Side-chain changes in a minibinder designed against UPF0102 protein C4562_06755

The target was UPF0102 protein C4562_06755, from an Actinomycetota bacterium.

Target sequence: MINKELGKQGEAMACLLLKRQGFSILCRNYANRIGEIDVIAKKGNTLVFCEVKTRNNTNYGQPFEAVSSHKQKTINRLALMFLQRHPELLDYEIRFDVVSILFNGKKHNIFHIENAF

Starting binder sequence: QREVTFRAELPGGRTLYFEANVDDSDDAFVRLLRRLLQLLARAADDPKRSRRVLDDFMEAVESEVTDEQREEMRDVAEDFIDALEAFVEQRRR

Folding the sequences together gives this model.
Amino acid sequence: MINKELGKQGEAMACLLLKRQGFSILCRNYANRIGEIDVIAKKGNTLVFCEVKTRNNTNYGQPFEAVSSHKQKTINRLALMFLQRHPELLDYEIRFDVVSILFNGKKHNIFHIENAF
Amino acid sequence: QREVTFRAELPGGRTLYFEANVDDSDDAFVRLLRRLLQLLARAADDPKRSRRVLDDFMEAVESEVTDEQREEMRDVAEDFIDALEAFVEQRRR
């Protein structure tokens, strides 16, 4: 599986996870020249901006990377831009989540931290 | 394959959800794995303690699991610890 397809599969799995938790997916790959938010979802009065991290096979020895302070600030800026275009969502409680997915052949592990930053 | 799910609060009050597929394992193996993950989640703020917890647990259960079960338990736990370390790293900034 090439890395681009792995990322798309991971994003789809994150969306399925969020849907199982009762979220509706509002947007995938919200992007501009500043950067990208992988998934935007809502449930009740909660609006989630979700970073999805994927990796293939722990035998290559690479841990998941932390979401850097710079990336966190970029995601916050993008979230504000999204809200400017969606004033009906301004009263929602904002949450920034991380979903990390490790693929290992036919198996996968999903790690989801709510309010990660 | 069997899906194992796990939910806990981490130190600092964040909610964690974890999901892993394991090979066909009996209920005793799944209970041991869940116990290990709970211990690791409680140690999440200290990677050195997390590694010690893993090593101690694996020694304690050596006679209760097969070699294949032990290897799978360690693999899942190490993935869990690696993900927690990334989360702890981002909080230190």

Every structure and outcome described here came from computational prediction, not from experiment.

Under the p.Phe18Ala mutation, interaction with the target was predicted to be disfavoured. On the binder's second strand, Phe18 had rested against target Asn109 and Phe111, whereas alanine retained only Phe111. Removing the ring probably left this surface poorly covered. The starting design remained the incumbent.

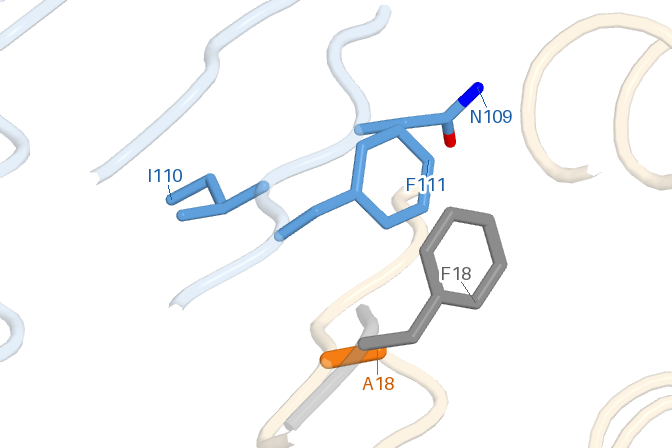
The p.Phe18Ala site with target Asn109, Ile110 and Phe111, showing the old side chain in gray, the new one in orange and target residues in blue. These views use one predicted model apiece and draw its polar contacts as dashes; the description keeps to bonds found in a majority of the models.

When p.Phe18Tyr+p.Ala83Val was introduced into the incumbent, predicted binding improved greatly. Binder Tyr18 preserved the packing against target Asn109 and Phe111 and added a hydrogen bond to Asn109. On the binder's third helix, Val83 met target Phe64 and Phe111 as alanine had, but with more hydrophobic bulk. Either change could have helped, and both were carried forward in the new incumbent.

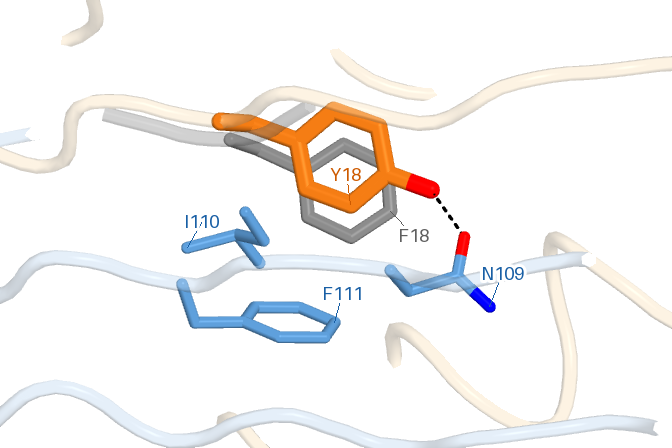
The p.Phe18Tyr site with target Asn109, Ile110 and Phe111.

The model indicated that p.Tyr17Met greatly weakened the interface. Binder Tyr17, on the second strand, had lain against target Leu17 and His112. Methionine kept the backbone hydrogen bond to His112 but lost that packing, suggesting that strand pairing needed the support of a broad, flat side chain here.

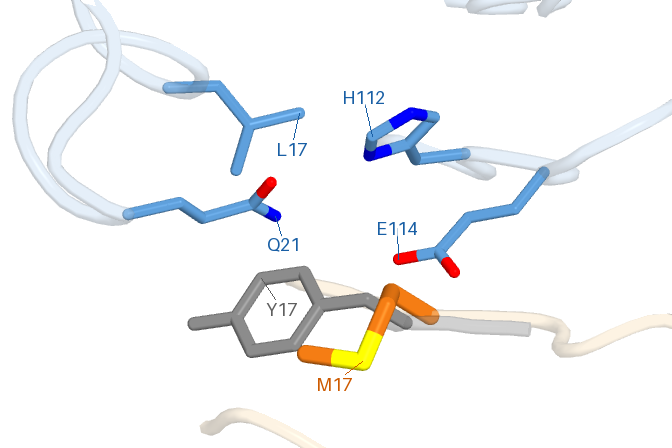
The p.Tyr17Met site with target Leu17, Gln21, His112 and Glu114.

Given p.Gln1Trp+p.Tyr18Gln, the binder was expected to bind less well. Its terminal Trp1 settled against target Lys106 and Lys107, which glutamine had only grazed. Binder Gln18 still hydrogen-bonded to target Asn109 and touched Phe111, but no longer packed against Asn109. A hydrogen bond seemed a poor substitute for the ring, although the tryptophan's effect could not be separated.

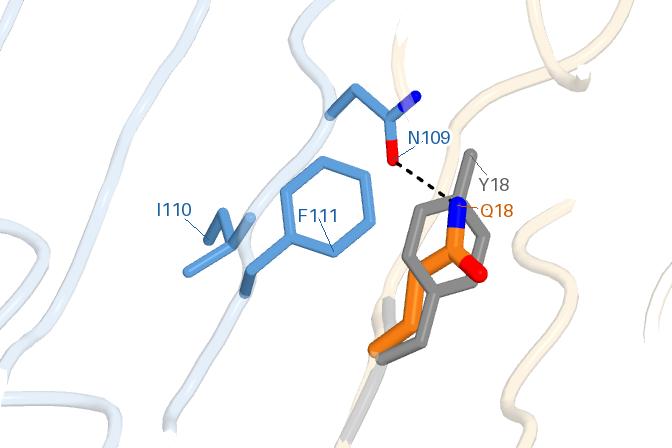
The p.Tyr18Gln site with target Asn109, Ile110 and Phe111.

With p.Phe87His in the binder, predicted affinity rose, and this mutant became the incumbent. On the third helix, Phe87 had contacted target Lys53, Phe64, Ala66, Val98, Ser100 and Ile113. Histidine kept only the packing on Ile113 but formed a hydrogen bond to Ser100. A smaller, polar ring apparently suited this partly polar site better than more extensive packing did.

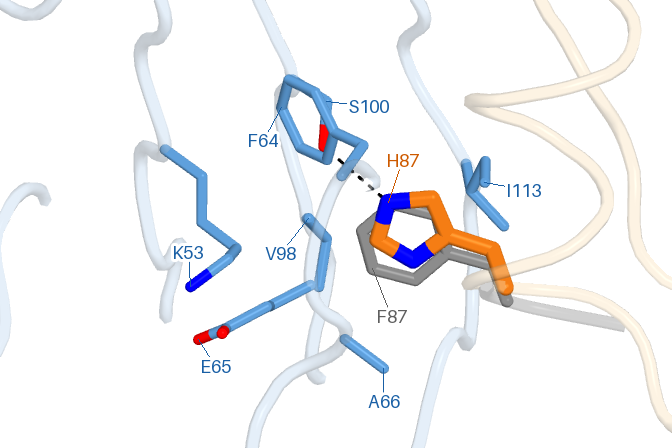
The p.Phe87His site with target Lys53, Phe64, Val98, Ser100 and Ile113.

Under p.Arg14Tyr+p.Glu19Leu, the modelled interaction was strongly disfavoured. Both mutations lay on the binder's second strand. Tyr14 leaned on target Asn115 as arginine had. Leu19 kept the backbone hydrogen bond to target Ile110, but gave up glutamate's packing there and its salt bridge to target Arg20. The lost charge pair was a plausible cause, though binder Glu3 took up a bridge to Arg20 and position 14 may also have mattered.

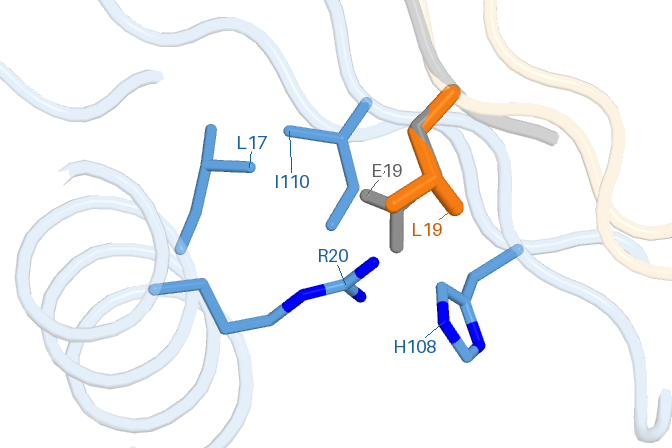
The p.Glu19Leu site with target Leu17, Arg20, His108 and Ile110.

When p.Leu16Asn+p.Leu84Thr was introduced, predicted binding declined sharply, and no reliable arrangement of the complex emerged. The binder's two leucines had converged on target Phe111 from the second strand and third helix. Smaller, polar replacements probably disrupted this hydrophobic cluster, and perhaps the binder's own fold.

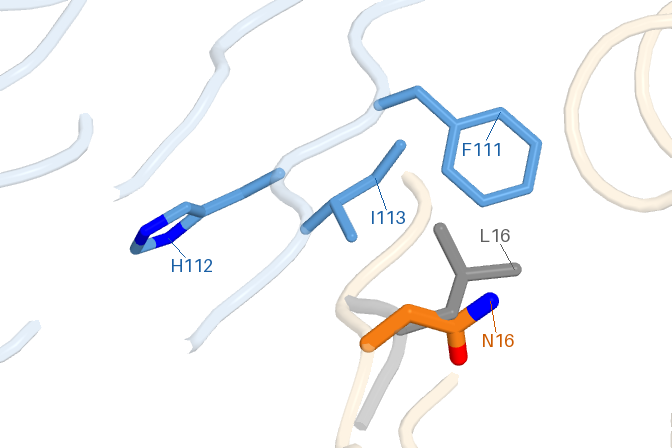
The p.Leu16Asn site with target Phe111, His112 and Ile113.

According to the model, p.Arg14Thr+p.Tyr18Phe weakened the interface severely. Binder Thr14 still touched target Asn115. Binder Phe18 still packed against target Asn109 and Phe111, but lacked the hydroxyl that had bonded to Asn109. This was consistent with a useful hydroxyl, yet Arg14 had now been replaced in two much poorer mutants, so neither change could be held solely responsible.

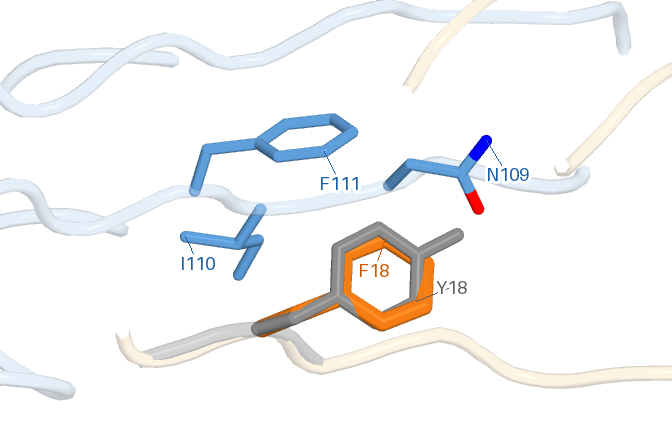
The p.Tyr18Phe site with target Asn109, Ile110 and Phe111.

If given p.Leu10Tyr+p.Glu72Arg, the binder was expected to bind far worse. On its first strand, Tyr10 lost leucine's contact with target Ile113. On its third helix, Arg72 hydrogen-bonded to target Asn109 and the His108 backbone, but put a positive charge beside target Lys107, formerly glutamate's salt-bridge partner. Binder Asp23 also lost its bridge to that lysine. Repulsion and lost packing may both have contributed.

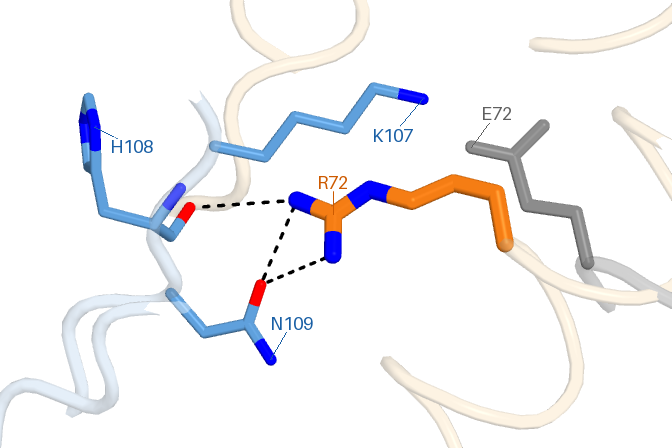
The p.Glu72Arg site with target Lys107, His108 and Asn109.

With p.Asp23Asn in place, predicted affinity held about level, and the incumbent was retained. This binder loop residue exchanged its packing and salt bridge with target Lys107 for a hydrogen bond. A neutral partner seemed sufficient, perhaps because binder Glu72 still supplied a negative charge nearby.

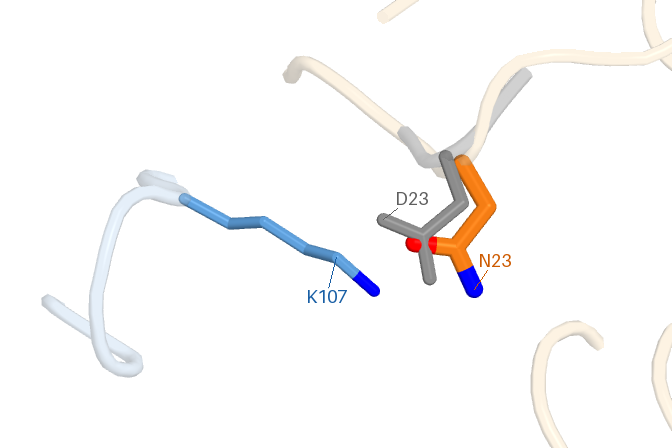
The p.Asp23Asn site with target Lys107.

Under p.Tyr18Leu+p.Asp82Glu, interaction was predicted to be disfavoured. Binder Leu18 kept contact with target Phe111 but lost both packing and hydrogen bonding with Asn109. On the third helix, binder Glu82 preserved aspartate's hydrogen bond to the target Phe64 backbone, packed against that residue and formed a salt bridge with target Arg55. These gains left the missing tyrosine as the likelier, though unproven, cause.

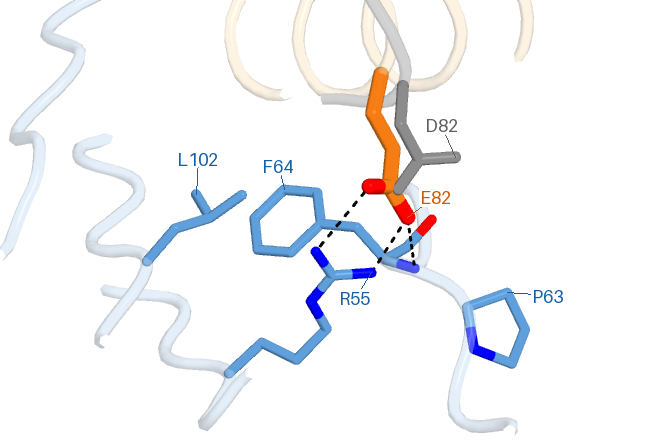
The p.Asp82Glu site with target Arg55, Pro63, Phe64 and Leu102.

When p.Asn21Thr+p.Phe80Met entered the incumbent, modelled binding declined steeply. On the second strand, binder Thr21 maintained the hydrogen bonds to the target His108 backbone but lost asparagine's packing on Lys107. On the third helix, binder Met80 still met target Phe111, yet binder Leu84 no longer did, and binder His87 lost its bond to target Ser100. Replacing the rigid ring may have unsettled the helix, although threonine could have shared responsibility.

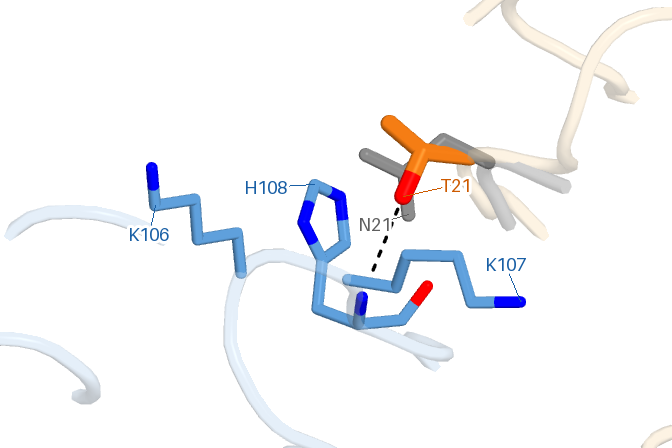
The p.Asn21Thr site with target Lys106, Lys107 and His108.

The model suggested that p.Thr15Leu+p.Phe80Val weakened the interface. Binder Leu15, on the second strand, kept threonine's backbone hydrogen bond and packing with target Glu114, and binder Val80 still touched target Phe111. Further away, binder Asn21 and Glu72 lost their contacts with target Lys107. The local contacts did not explain the decline, though the smaller residue at 80 may have packed less snugly.

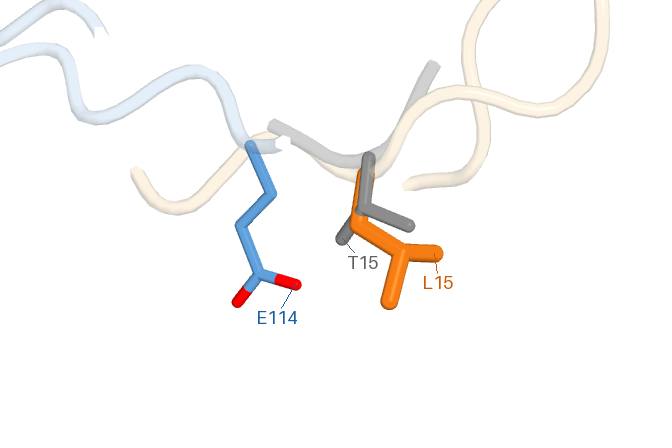
The p.Thr15Leu site with target Glu114.

Given p.Ala20Gly+p.Asn21Glu, the binder was expected to bind about as well as the incumbent, which was kept. Binder Gly20 only brushed target Asn109, where alanine had packed. Binder Glu21 retained the contacts with target Lys107 and the His108 backbone, and added packing and a hydrogen bond with His108. Either the changes offset each other or both mattered little.

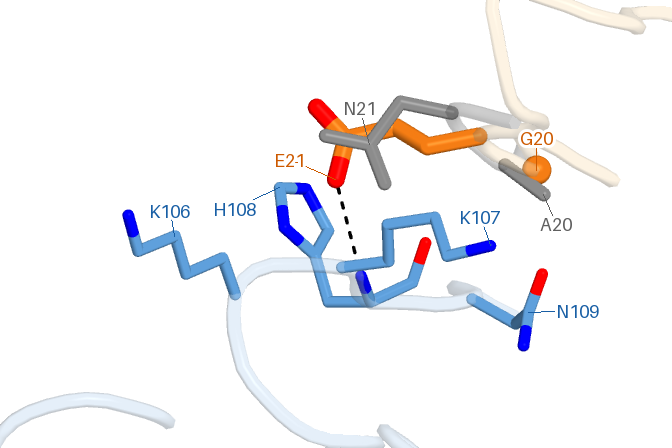
The p.Ala20Gly+p.Asn21Glu sites with target Lys106, Lys107, His108 and Asn109.

With p.Gln1Asn+p.Leu84Asn in the binder, predicted affinity fell markedly. Binder Asn1 made no lasting contact, but glutamine had contributed little there. Binder Asn84 lost leucine's packing on target Phe111 and merely skimmed Ile113. As with threonine earlier, a polar residue at 84 seemed ill suited to the hydrophobic cluster, though neither was tested alone.

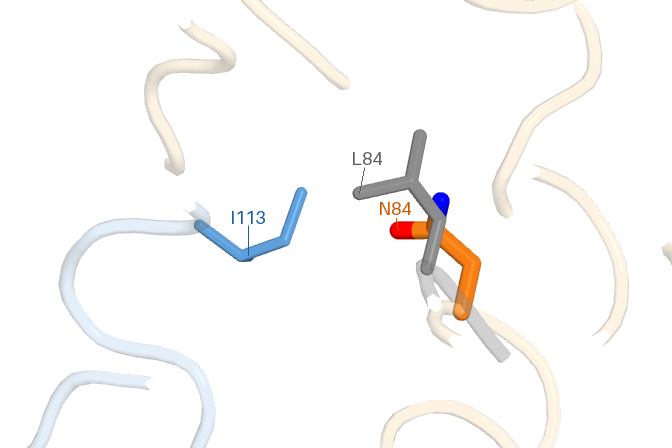
The p.Leu84Asn site with target Ile113, with the old binder superimposed on the new pose.

Under p.Thr15Lys, the predicted interaction was essentially unaffected, and the incumbent stood. Like threonine and leucine, binder Lys15 packed against target Glu114 and paired with its backbone. No salt bridge formed between them despite their opposite charges. This position appeared to work mainly through its backbone, which made p.Phe80Val the likelier source of the earlier paired decline.

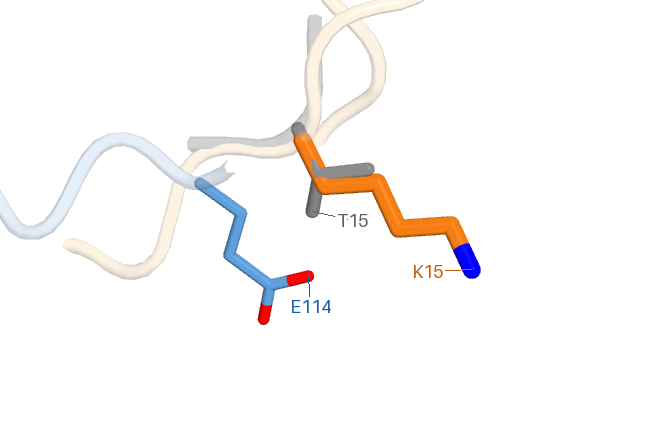
The p.Thr15Lys site with target Glu114.

When p.Val22Asp was introduced, predicted binding declined greatly. Binder Val22, at the end of the second strand, had scarcely reached target Lys107. Aspartate formed a salt bridge with it, but binder Asp23 lost its own, so the bridge had only moved. The mutation probably crowded negative charges together and removed a side chain that supported the binder's strand.

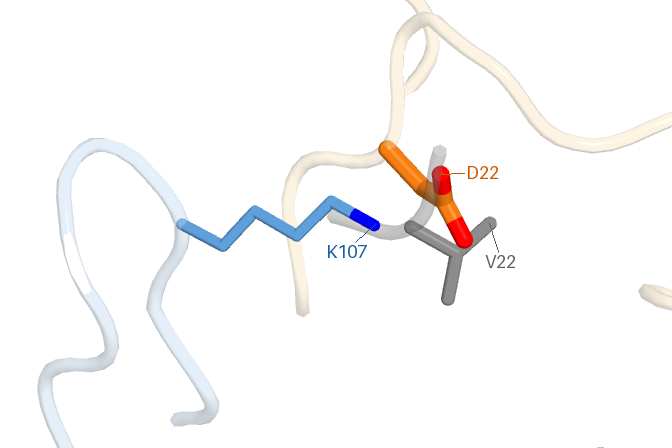
The p.Val22Asp site with target Lys107.

The model indicated that p.Leu16Lys+p.Phe80Lys weakened the interface drastically, leaving no dependable pose. Binder Leu16 and Phe80 had both packed against target Phe111. Burying charged lysines in their place would be costly and may have disturbed both fold and interface.

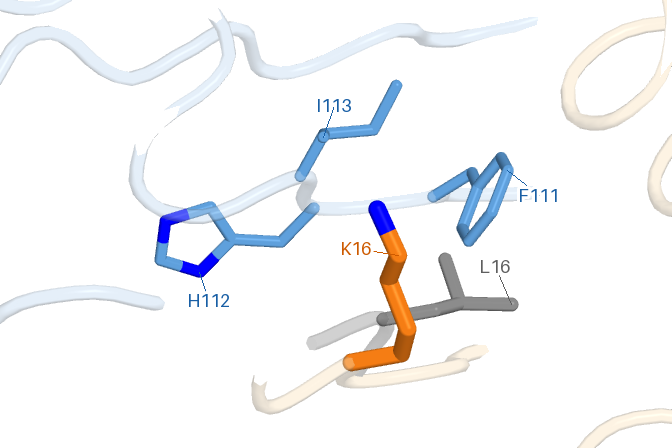
The p.Leu16Lys site with target Phe111, His112 and Ile113.

The best design overall carried p.Phe18Tyr+p.Ala83Val+p.Phe87His. It was predicted to bind far better than the starting design, with a confidently modelled interface.

Final binder sequence: QREVTFRAELPGGRTLYYEANVDDSDDAFVRLLRRLLQLLARAADDPKRSRRVLDDFMEAVESEVTDEQREEMRDVAEDFIDVLEAHVEQRRR

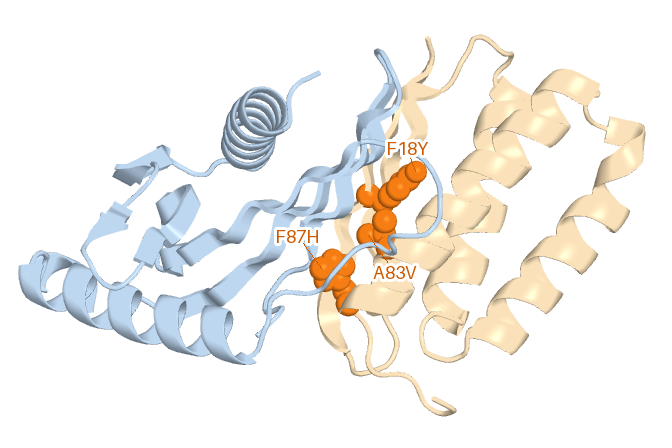
The whole final complex, with the target in pale blue, the binder in pale orange and side chains that differ from the start as orange spheres.

The predictions favoured a binder strand paired with the backbone of target His108, Ile110, His112 and Glu114, beside a helix covering target Phe64 and Phe111. Around Phe111 they favoured hydrophobic side chains: binder Leu16, Phe80, Val83 and Leu84. Binder Tyr17 supplied a ring against target Leu17 and His112, while binder Tyr18 combined packing with a hydrogen bond to target Asn109. At binder position 87, histidine bonded to target Ser100 was preferred to phenylalanine. Retaining binder Glu19 and Glu72 opposite target Arg20 and Lys107 was also favoured, as was keeping binder Leu10 and Arg14, although these four were changed only in paired mutants.

The models tolerated binder Lys15, Asn23 and the Gly20 and Glu21 pair. They disfavoured the loss of a ring at binder position 17 or 18, aspartate at 22, and mutants that replaced binder Phe80, placed a positive charge beside target Lys107, or brought polar or charged residues into the hydrophobic cluster around target Phe111.